# A nanobody against a helix and loop surface of a bacterial monooxygenase

The nanobody covered a patch on the antibiotic biosynthesis monooxygenase of a Flavobacteriaceae bacterium, where a helix near the start of the chain lay beside the end of a later helix and its proline-rich loop. Every structure and every verdict on binding here came from computation, with nothing measured.

Target sequence: MHILNITFSVDPSVEEGFVSAVQQQIIPKLDHKSSLLRIHSDANTHPTFGLQIEFDSSSAVRDFKNIGLESIYQQLHTPFPNKWVSFATELEKLIP

Starting nanobody: EVQLVESGGGLVQAGGSLRLSCVASGITISNNIMAWYRQPPGNERDWVATIGRGWTIYADSVKGRFTVSRDNAKNTLYLQMNSLEPEDTATYYCWDFRSDIWGQGTLVTVSS

Predicted starting complex, target first:
Amino acid sequence: MHILNITFSVDPSVEEGFVSAVQQQIIPKLDHKSSLLRIHSDANTHPTFGLQIEFDSSSAVRDFKNIGLESIYQQLHTPFPNKWVSFATELEKLIP
Amino acid sequence: EVQLVESGGGLVQAGGSLRLSCVASGITISNNIMAWYRQPPGNERDWVATIGRGWTIYADSVKGRFTVSRDNAKNTLYLQMNSLEPEDTATYYCWDFRSDIWGQGTLVTVSS
């Protein structure tokens, strides 16, 4: 199993709205099992979240990164412009 | 078919007020995340405000002067613009997150 983890660092002023948008509009439209995680770290000065999306293969992750990821970013940009930054990391699940 | 139609734009003197409307059809806007954008002449679209269930956020340039609201019974989003300045001159657009549809825009011209 492969996981695309999208880390978001979010301006506190939009935290509630951002989480609501991911939960109510992004996740339900994904054709993949997904979850939204809060990331706790002393190094984080802003609310930080991980959107994790499950894939059967690395090629499925790559195809999603080419089309699906840009759609997620555009959808979150329009209501929250310049209020968050992100980076995506592919993870391979080694132990079930 | 989802459609958003803005209206209420026009010519207004600096310091004046104007209320824009965005009437939605094909969707129910209650609790939707929706935004107002504006495009000044010769410039890119700039974010103005976003509204969701129980929250609103505003661009710094309009905070305290502009208010977003909606009337669920009329399926209409509003932008109340007070203390208008010439730099508020733009075509104003509404947008709906769920449908990812934009309206056609309504022109606001603020004269000094």

Residues are numbered sequentially along each chain, without an antibody numbering scheme.

On the target's early helix, the binder's Ile33 rested against Ala21, while its Trp55 bridged Gly17 and Phe80 of the loop. The binder's Tyr37, Trp47, Thr50, Trp95 and Trp102 gathered around the target stretch from Thr78 to Lys83. A script chose the swaps, making each variant from the best design so far.

## CDR2 and the start of the early helix

The first variant changed the binder's Ile57 to His. The isoleucine had lain against the target's Val14 and Phe80. The calculation strongly favored the swap, and it was carried forward. His57 kept Val14, gave up Phe80 and hydrogen-bonded to the target backbone at Ser13 and Gly17, while the binder's Trp55 gained a hydrogen bond to the target's Ser20. These polar contacts probably seated CDR2 more precisely.

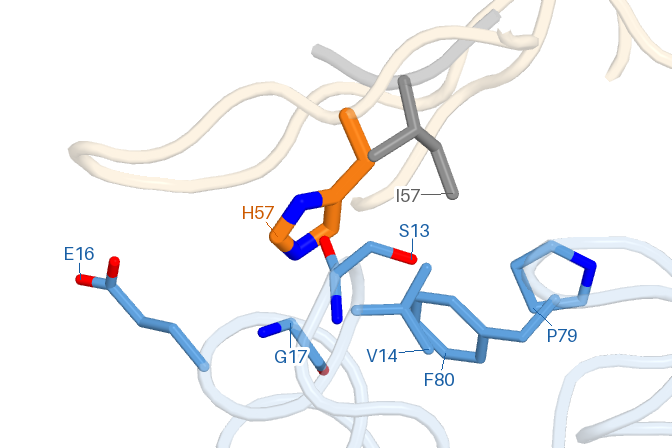
Ile57 to His, with the old side chain gray, the new one orange and target residues, including Ser13, Val14, Gly17 and Phe80, blue. Each close-up shows one of several predicted models, with close polar atoms joined by dashes; a bond that most other predictions lack is treated as absent in the text.

Next, the binder's His57 went to Trp, replacing the ring that made those backbone bonds. The predicted effect was strongly negative, and His57 stayed. No reliable pose emerged, but the much larger indole may not have fitted beside the helix.

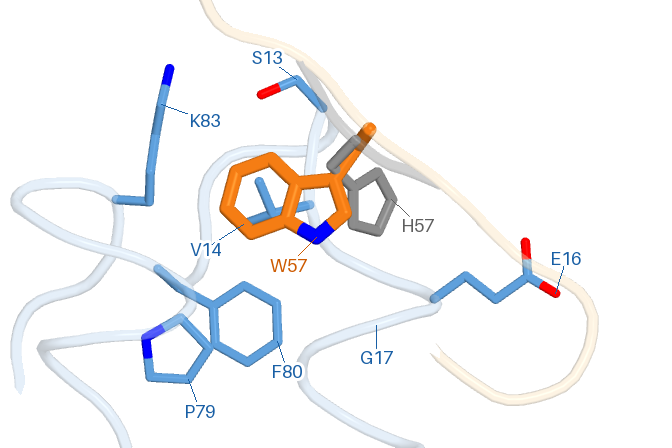
His57 to Trp, overlaid on the earlier pose, near the target's Ser13, Val14, Gly17 and Phe80.

Three binder swaps followed together: Asn31 to Asp, Gly54 to Ser and His57 to Ala. Unlike the histidine, Asn31 had no steady partner, and Gly54 only grazed the target's Glu16. The calculation disfavored this set. Ser54 hydrogen-bonded to Glu16, but Asp31 and Ala57 merely brushed the target's Gln24 and Val14, respectively, and Trp55 lost its bond to Ser20. Shortening residue 57 was the likeliest cost.

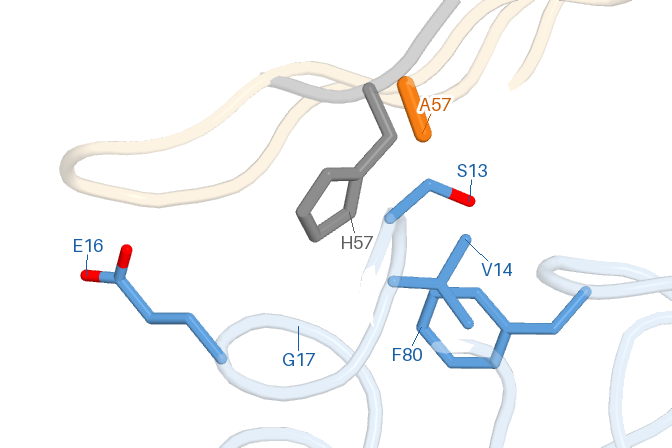
His57 to Ala beside the target's Ser13, Val14 and Gly17.

Another variant took the binder's Asn32 to Asp, Arg53 to Lys and Gly54 to Asp. Of these, only the glycine had reached the target, faintly, at Glu16. The combination was predicted to be helpful and became the best design so far. The contacts did not explain why: Asp32 and Lys53 found no steady partner, and Asp54 placed a negative charge near the likewise negative Glu16.

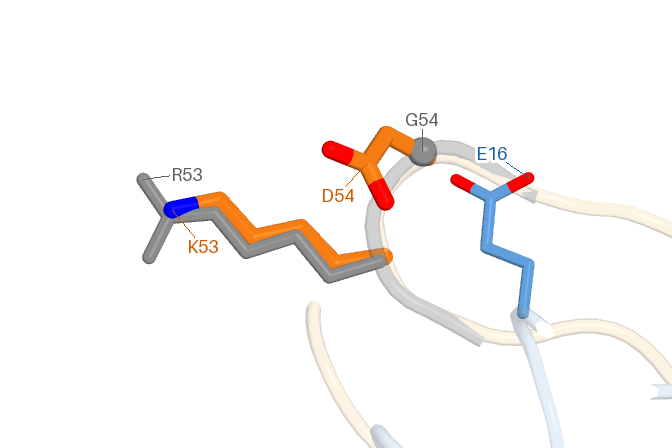
Gly54 to Asp and Arg53 to Lys, with the target's Glu16.

## CDR2 and CDR3 around the proline loop

The binder's Thr50 was changed to Ser, along with Asp54 to Glu and Arg98 to Ser. Thr50 had sat against the target's Pro79 and hydrogen-bonded to its backbone, Asp54 lay near Glu16, and Arg98 skimmed Gln25 and Lys29. The predicted effect was neutral, and the swaps were not kept. Ser50 preserved both Pro79 interactions, suggesting that threonine's methyl group was dispensable. Glu54 hardly reached Glu16, and Ser98 had no lasting contact.

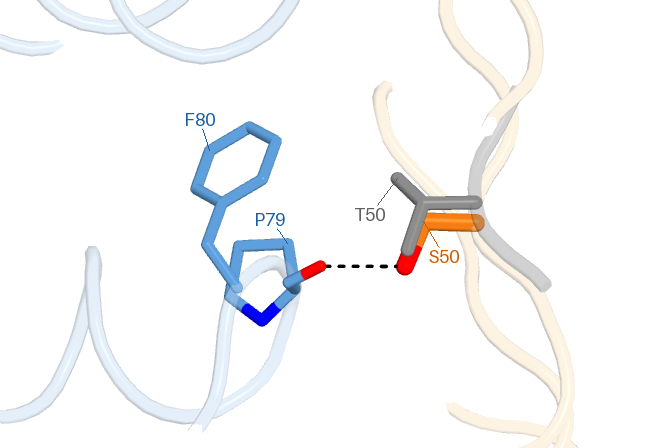
Thr50 to Ser beside the target's Pro79 and Phe80.

Then came Trp55 to Tyr, His57 to Lys and Phe97 to Glu in the binder. On the target, Trp55 had covered Glu16, Gly17, Ser20 and Phe80, His57 had held the start of the helix, and Phe97 had met Gln25, Gln75 and Pro79. This variant was strongly disfavored by the calculation and could not be placed with confidence. Bringing charges into packed positions may have been costly, though no single swap could be blamed.

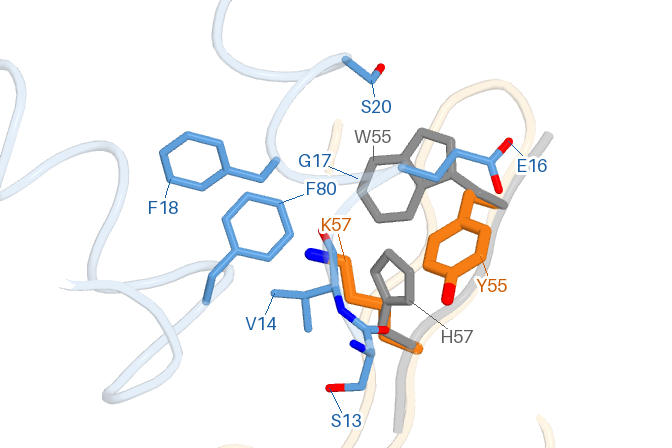
His57 to Lys and Trp55 to Tyr, overlaid on the earlier pose, near the target's Val14, Gly17, Ser20 and Phe80.

A different set changed the binder's Thr50 to Leu, Asp54 to Ser and Arg98 to Tyr, altering the partner of the target's Pro79 and the loose neighbors of Glu16 and Lys29. It was predicted to be very harmful, with no dependable pose. Leucine adds bulk and lacks a hydroxyl, so position 50 was a plausible cause.

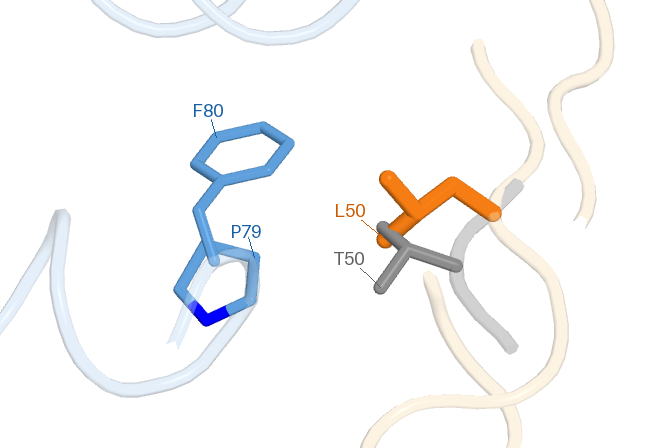
Thr50 to Leu with the target's Pro79 and Phe80.

The binder's Trp55 to Tyr was next combined with His57 to Arg and Arg98 to Val. The first two residues had hydrogen-bonded along the start of the target helix, whereas Arg98 made only glancing contact. The predicted effect was sharply negative. Tyr55 met the target's Val14, Gly17 and Phe80 but missed Ser20, and Arg57 held only Ser13. A backbone hydrogen bond from Val98 to the target's Lys29 apparently could not offset these losses.

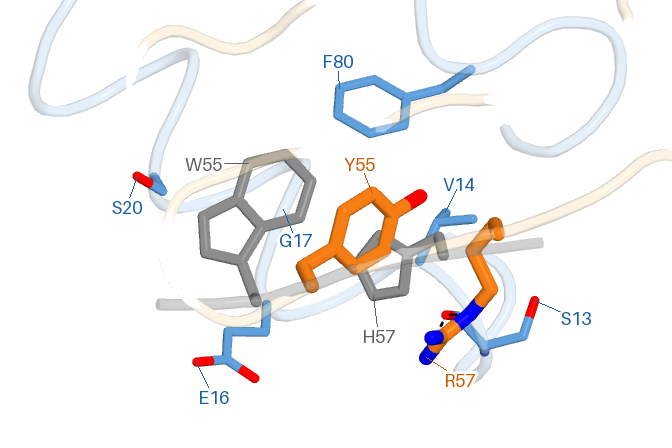
Trp55 to Tyr and His57 to Arg near the target's Ser13, Val14, Gly17, Ser20 and Phe80.

A single swap in CDR3 took Ser99, which had no steady target contact, to Thr. It was predicted to be harmless but was not adopted. The threonine found no partner either, which probably explained the indifference.

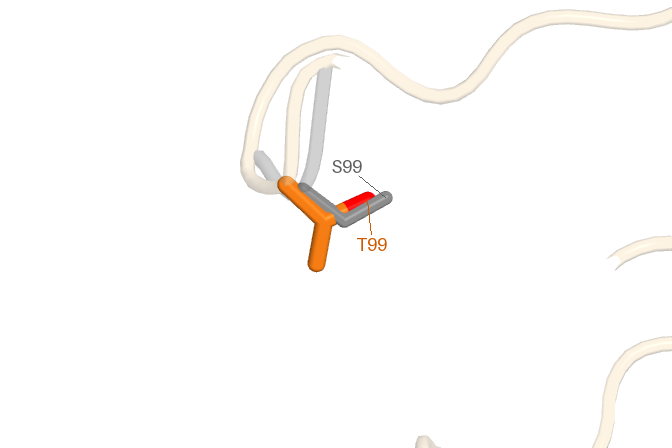
Ser99 to Thr, with no target residue near enough to draw.

In the following variant, the binder's Ile33 went to Val, Thr50 to Ile and His57 to Arg. Their target partners had been Ala21, Pro79 and the start of the helix, respectively. The calculation heavily disfavored the result and gave no trustworthy pose. Losing the hydroxyl at 50 or placing a long cation at 57 could each have contributed.

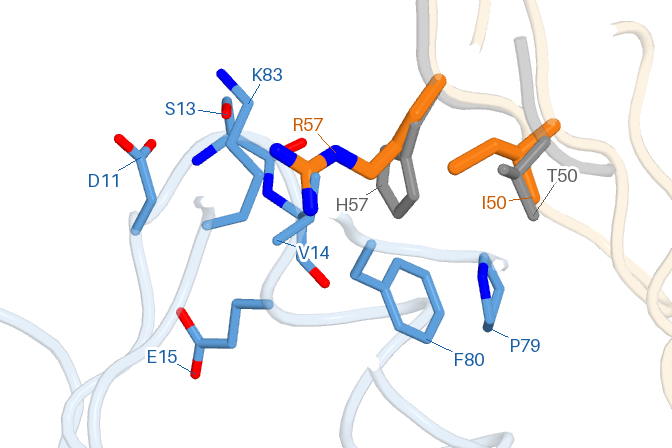
His57 to Arg and Thr50 to Ile, overlaid on the earlier pose, near the target's Ser13, Val14, Pro79 and Phe80.

## CDR3 between the helices

The binder's His57 was changed to Val, Phe97 to Met and Ser99 to Thr. His57 had bonded to the target's Ser13 and Gly17, Phe97 had lain against Gln25, Gln75 and Pro79, and Ser99 was free. The predicted effect was positive, making this the best design so far. Val57 traded the backbone bonds for nonpolar contact with both Val14 and Phe80, and Met97 added Ala21 to the phenylalanine's partners. The binder's Asn31 and Ile33 also engaged the target's Gln24, and Arg98 settled against Gln25. Flexible methionine may have let this side close up, although its contribution was not isolated.

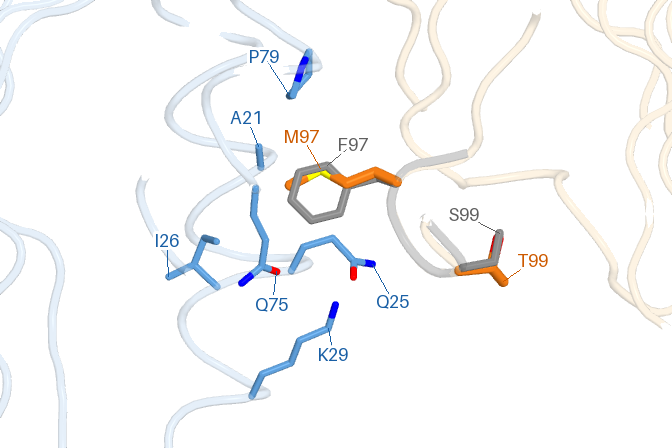
Phe97 to Met and Ser99 to Thr, with the target's Ala21, Gln25, Gln75 and Pro79.

The binder's Arg98, now resting on the target's Gln25, was swapped to Lys. The calculation had no real preference, so arginine remained. Lysine made the same contact, suggesting that either long side chain could serve.

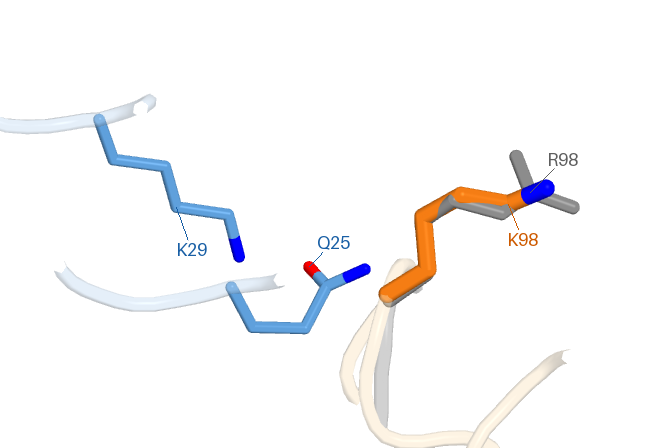
Arg98 to Lys near the target's Gln25 and Lys29.

## The three CDRs across the helix face and loop

Asn31 to Asp, Thr50 to His and Val57 to Ile were then made in the binder. Asn31 had used its backbone to hydrogen-bond to the target's Gln24, Thr50 had held Pro79, and Val57 had touched Val14 and Phe80. Together the swaps were predicted to be very harmful, and the pose became uncertain. Since isoleucine had been accommodated at 57 in the starting design, suspicion fell mainly on the bulky ring at 50.

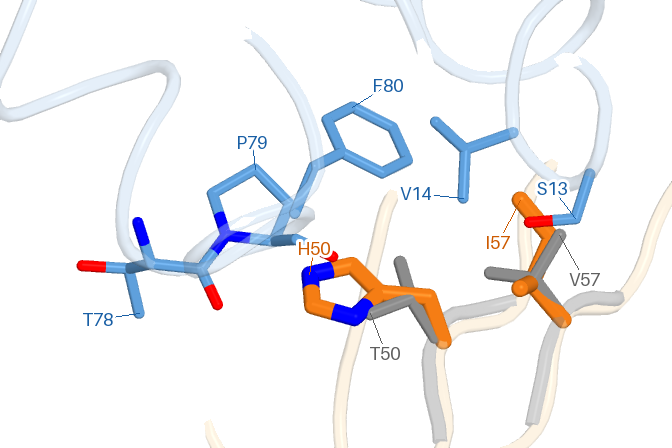
Val57 to Ile and Thr50 to His, overlaid on the earlier pose, near the target's Val14, Pro79 and Phe80.

On its own, the binder's Asp54 went to His, removing the acid beside the target's Glu16. The predicted effect was negligible, and Asp54 was retained. His54 just grazed Glu16, while the binder's Ile33 lost Gln24 and its Trp55 lost the bond to Ser20. Any relief of repulsion may have been small or canceled by those losses.

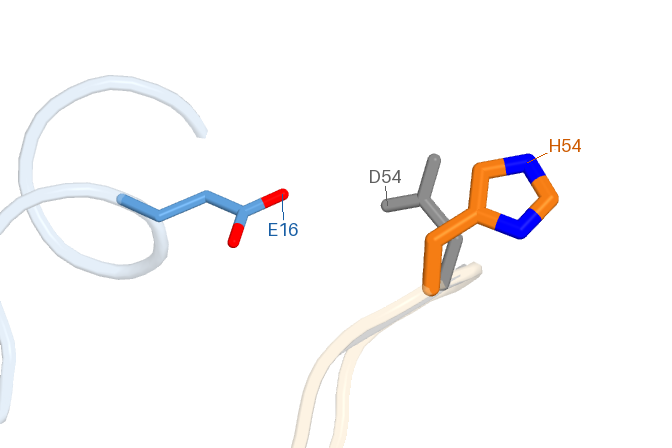
Asp54 to His beside the target's Glu16.

Another variant changed the binder's Ile33 to Leu, Trp55 to Met and Val57 to Thr. Ile33 had covered the target's Ala21 and Gln24, while the other two had bridged the start of the helix and Phe80. It was disfavored by the calculation. Leu33 shifted to Gly17, Ala21 and Phe80, Met55 gained Val14 but lost Glu16 and Ser20, and Thr57 kept only Val14. The binder's Asn31 also released Gln24. Thinner coverage of the helix was a likely reason.

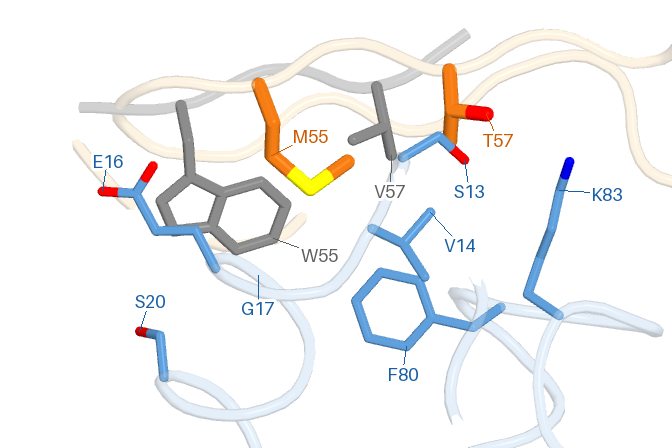
Trp55 to Met and Val57 to Thr near the target's Val14, Gly17, Ser20 and Phe80.

Changing the binder's Asp54 to Gly removed the side chain next to the target's Glu16 altogether. This was predicted to be harmless, though it was not taken forward. Glycine made faint contact with Glu16, and the binder's Ile33 slipped off Gln24. Aspartate thus seemed unnecessary here, despite having arrived in a favored set.

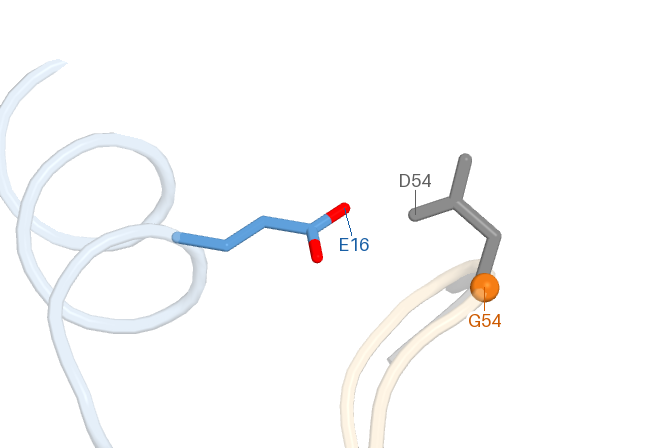
Asp54 to Gly beside the target's Glu16.

The binder's Asn31 then went to Glu, Thr50 to Phe and Met97 to Glu. Asn31 had bonded to the target's Gln24 and Thr50 to Pro79, while Met97 lay among Ala21, Gln25, Gln75 and Pro79. The predicted effect was severely negative. With no convincing pose to inspect, crowding at 50 and a partly buried charge at 97 were both reasonable guesses.

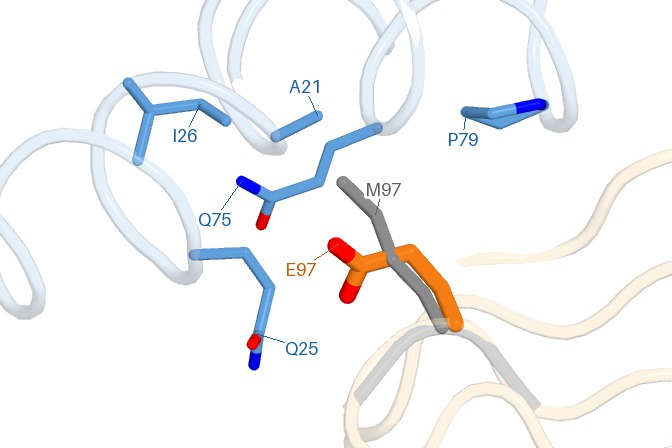
Met97 to Glu, overlaid on the earlier pose, among the target's Ala21, Gln25, Gln75 and Pro79.

Asp32 to His, Asp54 to Ser and Met97 to Phe made up a further binder variant. Asp32 had brushed the target's Gln24, Asp54 had neighbored Glu16, and Met97 had spanned the helices. The calculation strongly disfavored it. Ser54 hydrogen-bonded to Glu16, but His32 had no steady partner and Phe97 missed Pro79. The binder's Asn31 and Ile33 came away from Gln24, and Arg98 from Gln25. The rigid ring may have held this edge open, but phenylalanine had served in earlier favored designs, so the other swaps could share the blame.

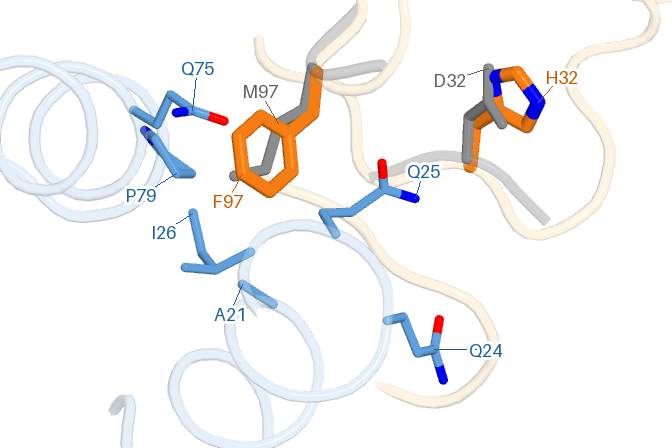
Met97 to Phe and Asp32 to His near the target's Ala21, Gln24, Gln25, Gln75 and Pro79.

## The interface as a whole

The best design overall was the variant that introduced Val57, Met97 and Thr99 on top of Asp32, Lys53 and Asp54. The calculation strongly favored it over the start, and its interface was predicted with confidence.

Final nanobody: EVQLVESGGGLVQAGGSLRLSCVASGITISNDIMAWYRQPPGNERDWVATIGKDWTVYADSVKGRFTVSRDNAKNTLYLQMNSLEPEDTATYYCWDMRTDIWGQGTLVTVSS

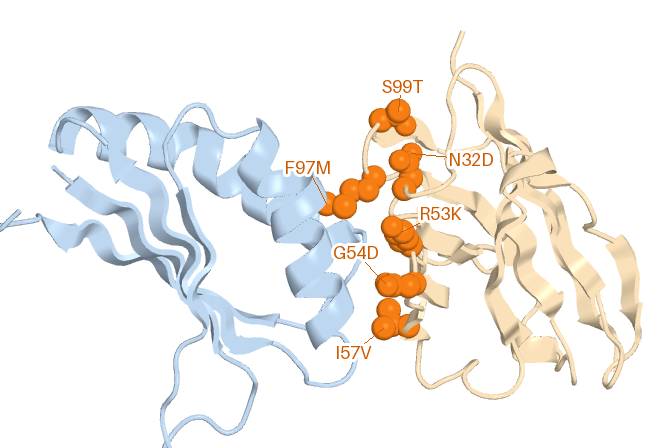
The final complex, with the target pale blue, the binder pale orange and side chains that differ from the start as orange spheres.

The predictions favored a binder with a small hydroxyl side chain, Thr or Ser, at 50 to meet the backbone of the target's Pro79. The binder's aromatic Tyr37, Trp47, Trp95 and Trp102 flanked that contact, though they were never varied. Along the helix, the favored designs kept Ile33 and Trp55. Position 57 suited either histidine, bonding to the target backbone, or compact valine against Val14 and Phe80. Position 97 suited a hydrophobic side chain, with methionine in the best combination, while 54, 98 and 99 tolerated change.

The predictions argued against bulk at 50, smaller replacements for Trp55, tryptophan, alanine or a long cation at 57, and glutamate at 97. Of these, only tryptophan at 57 was tested alone, so the rest remained inferences from combined swaps.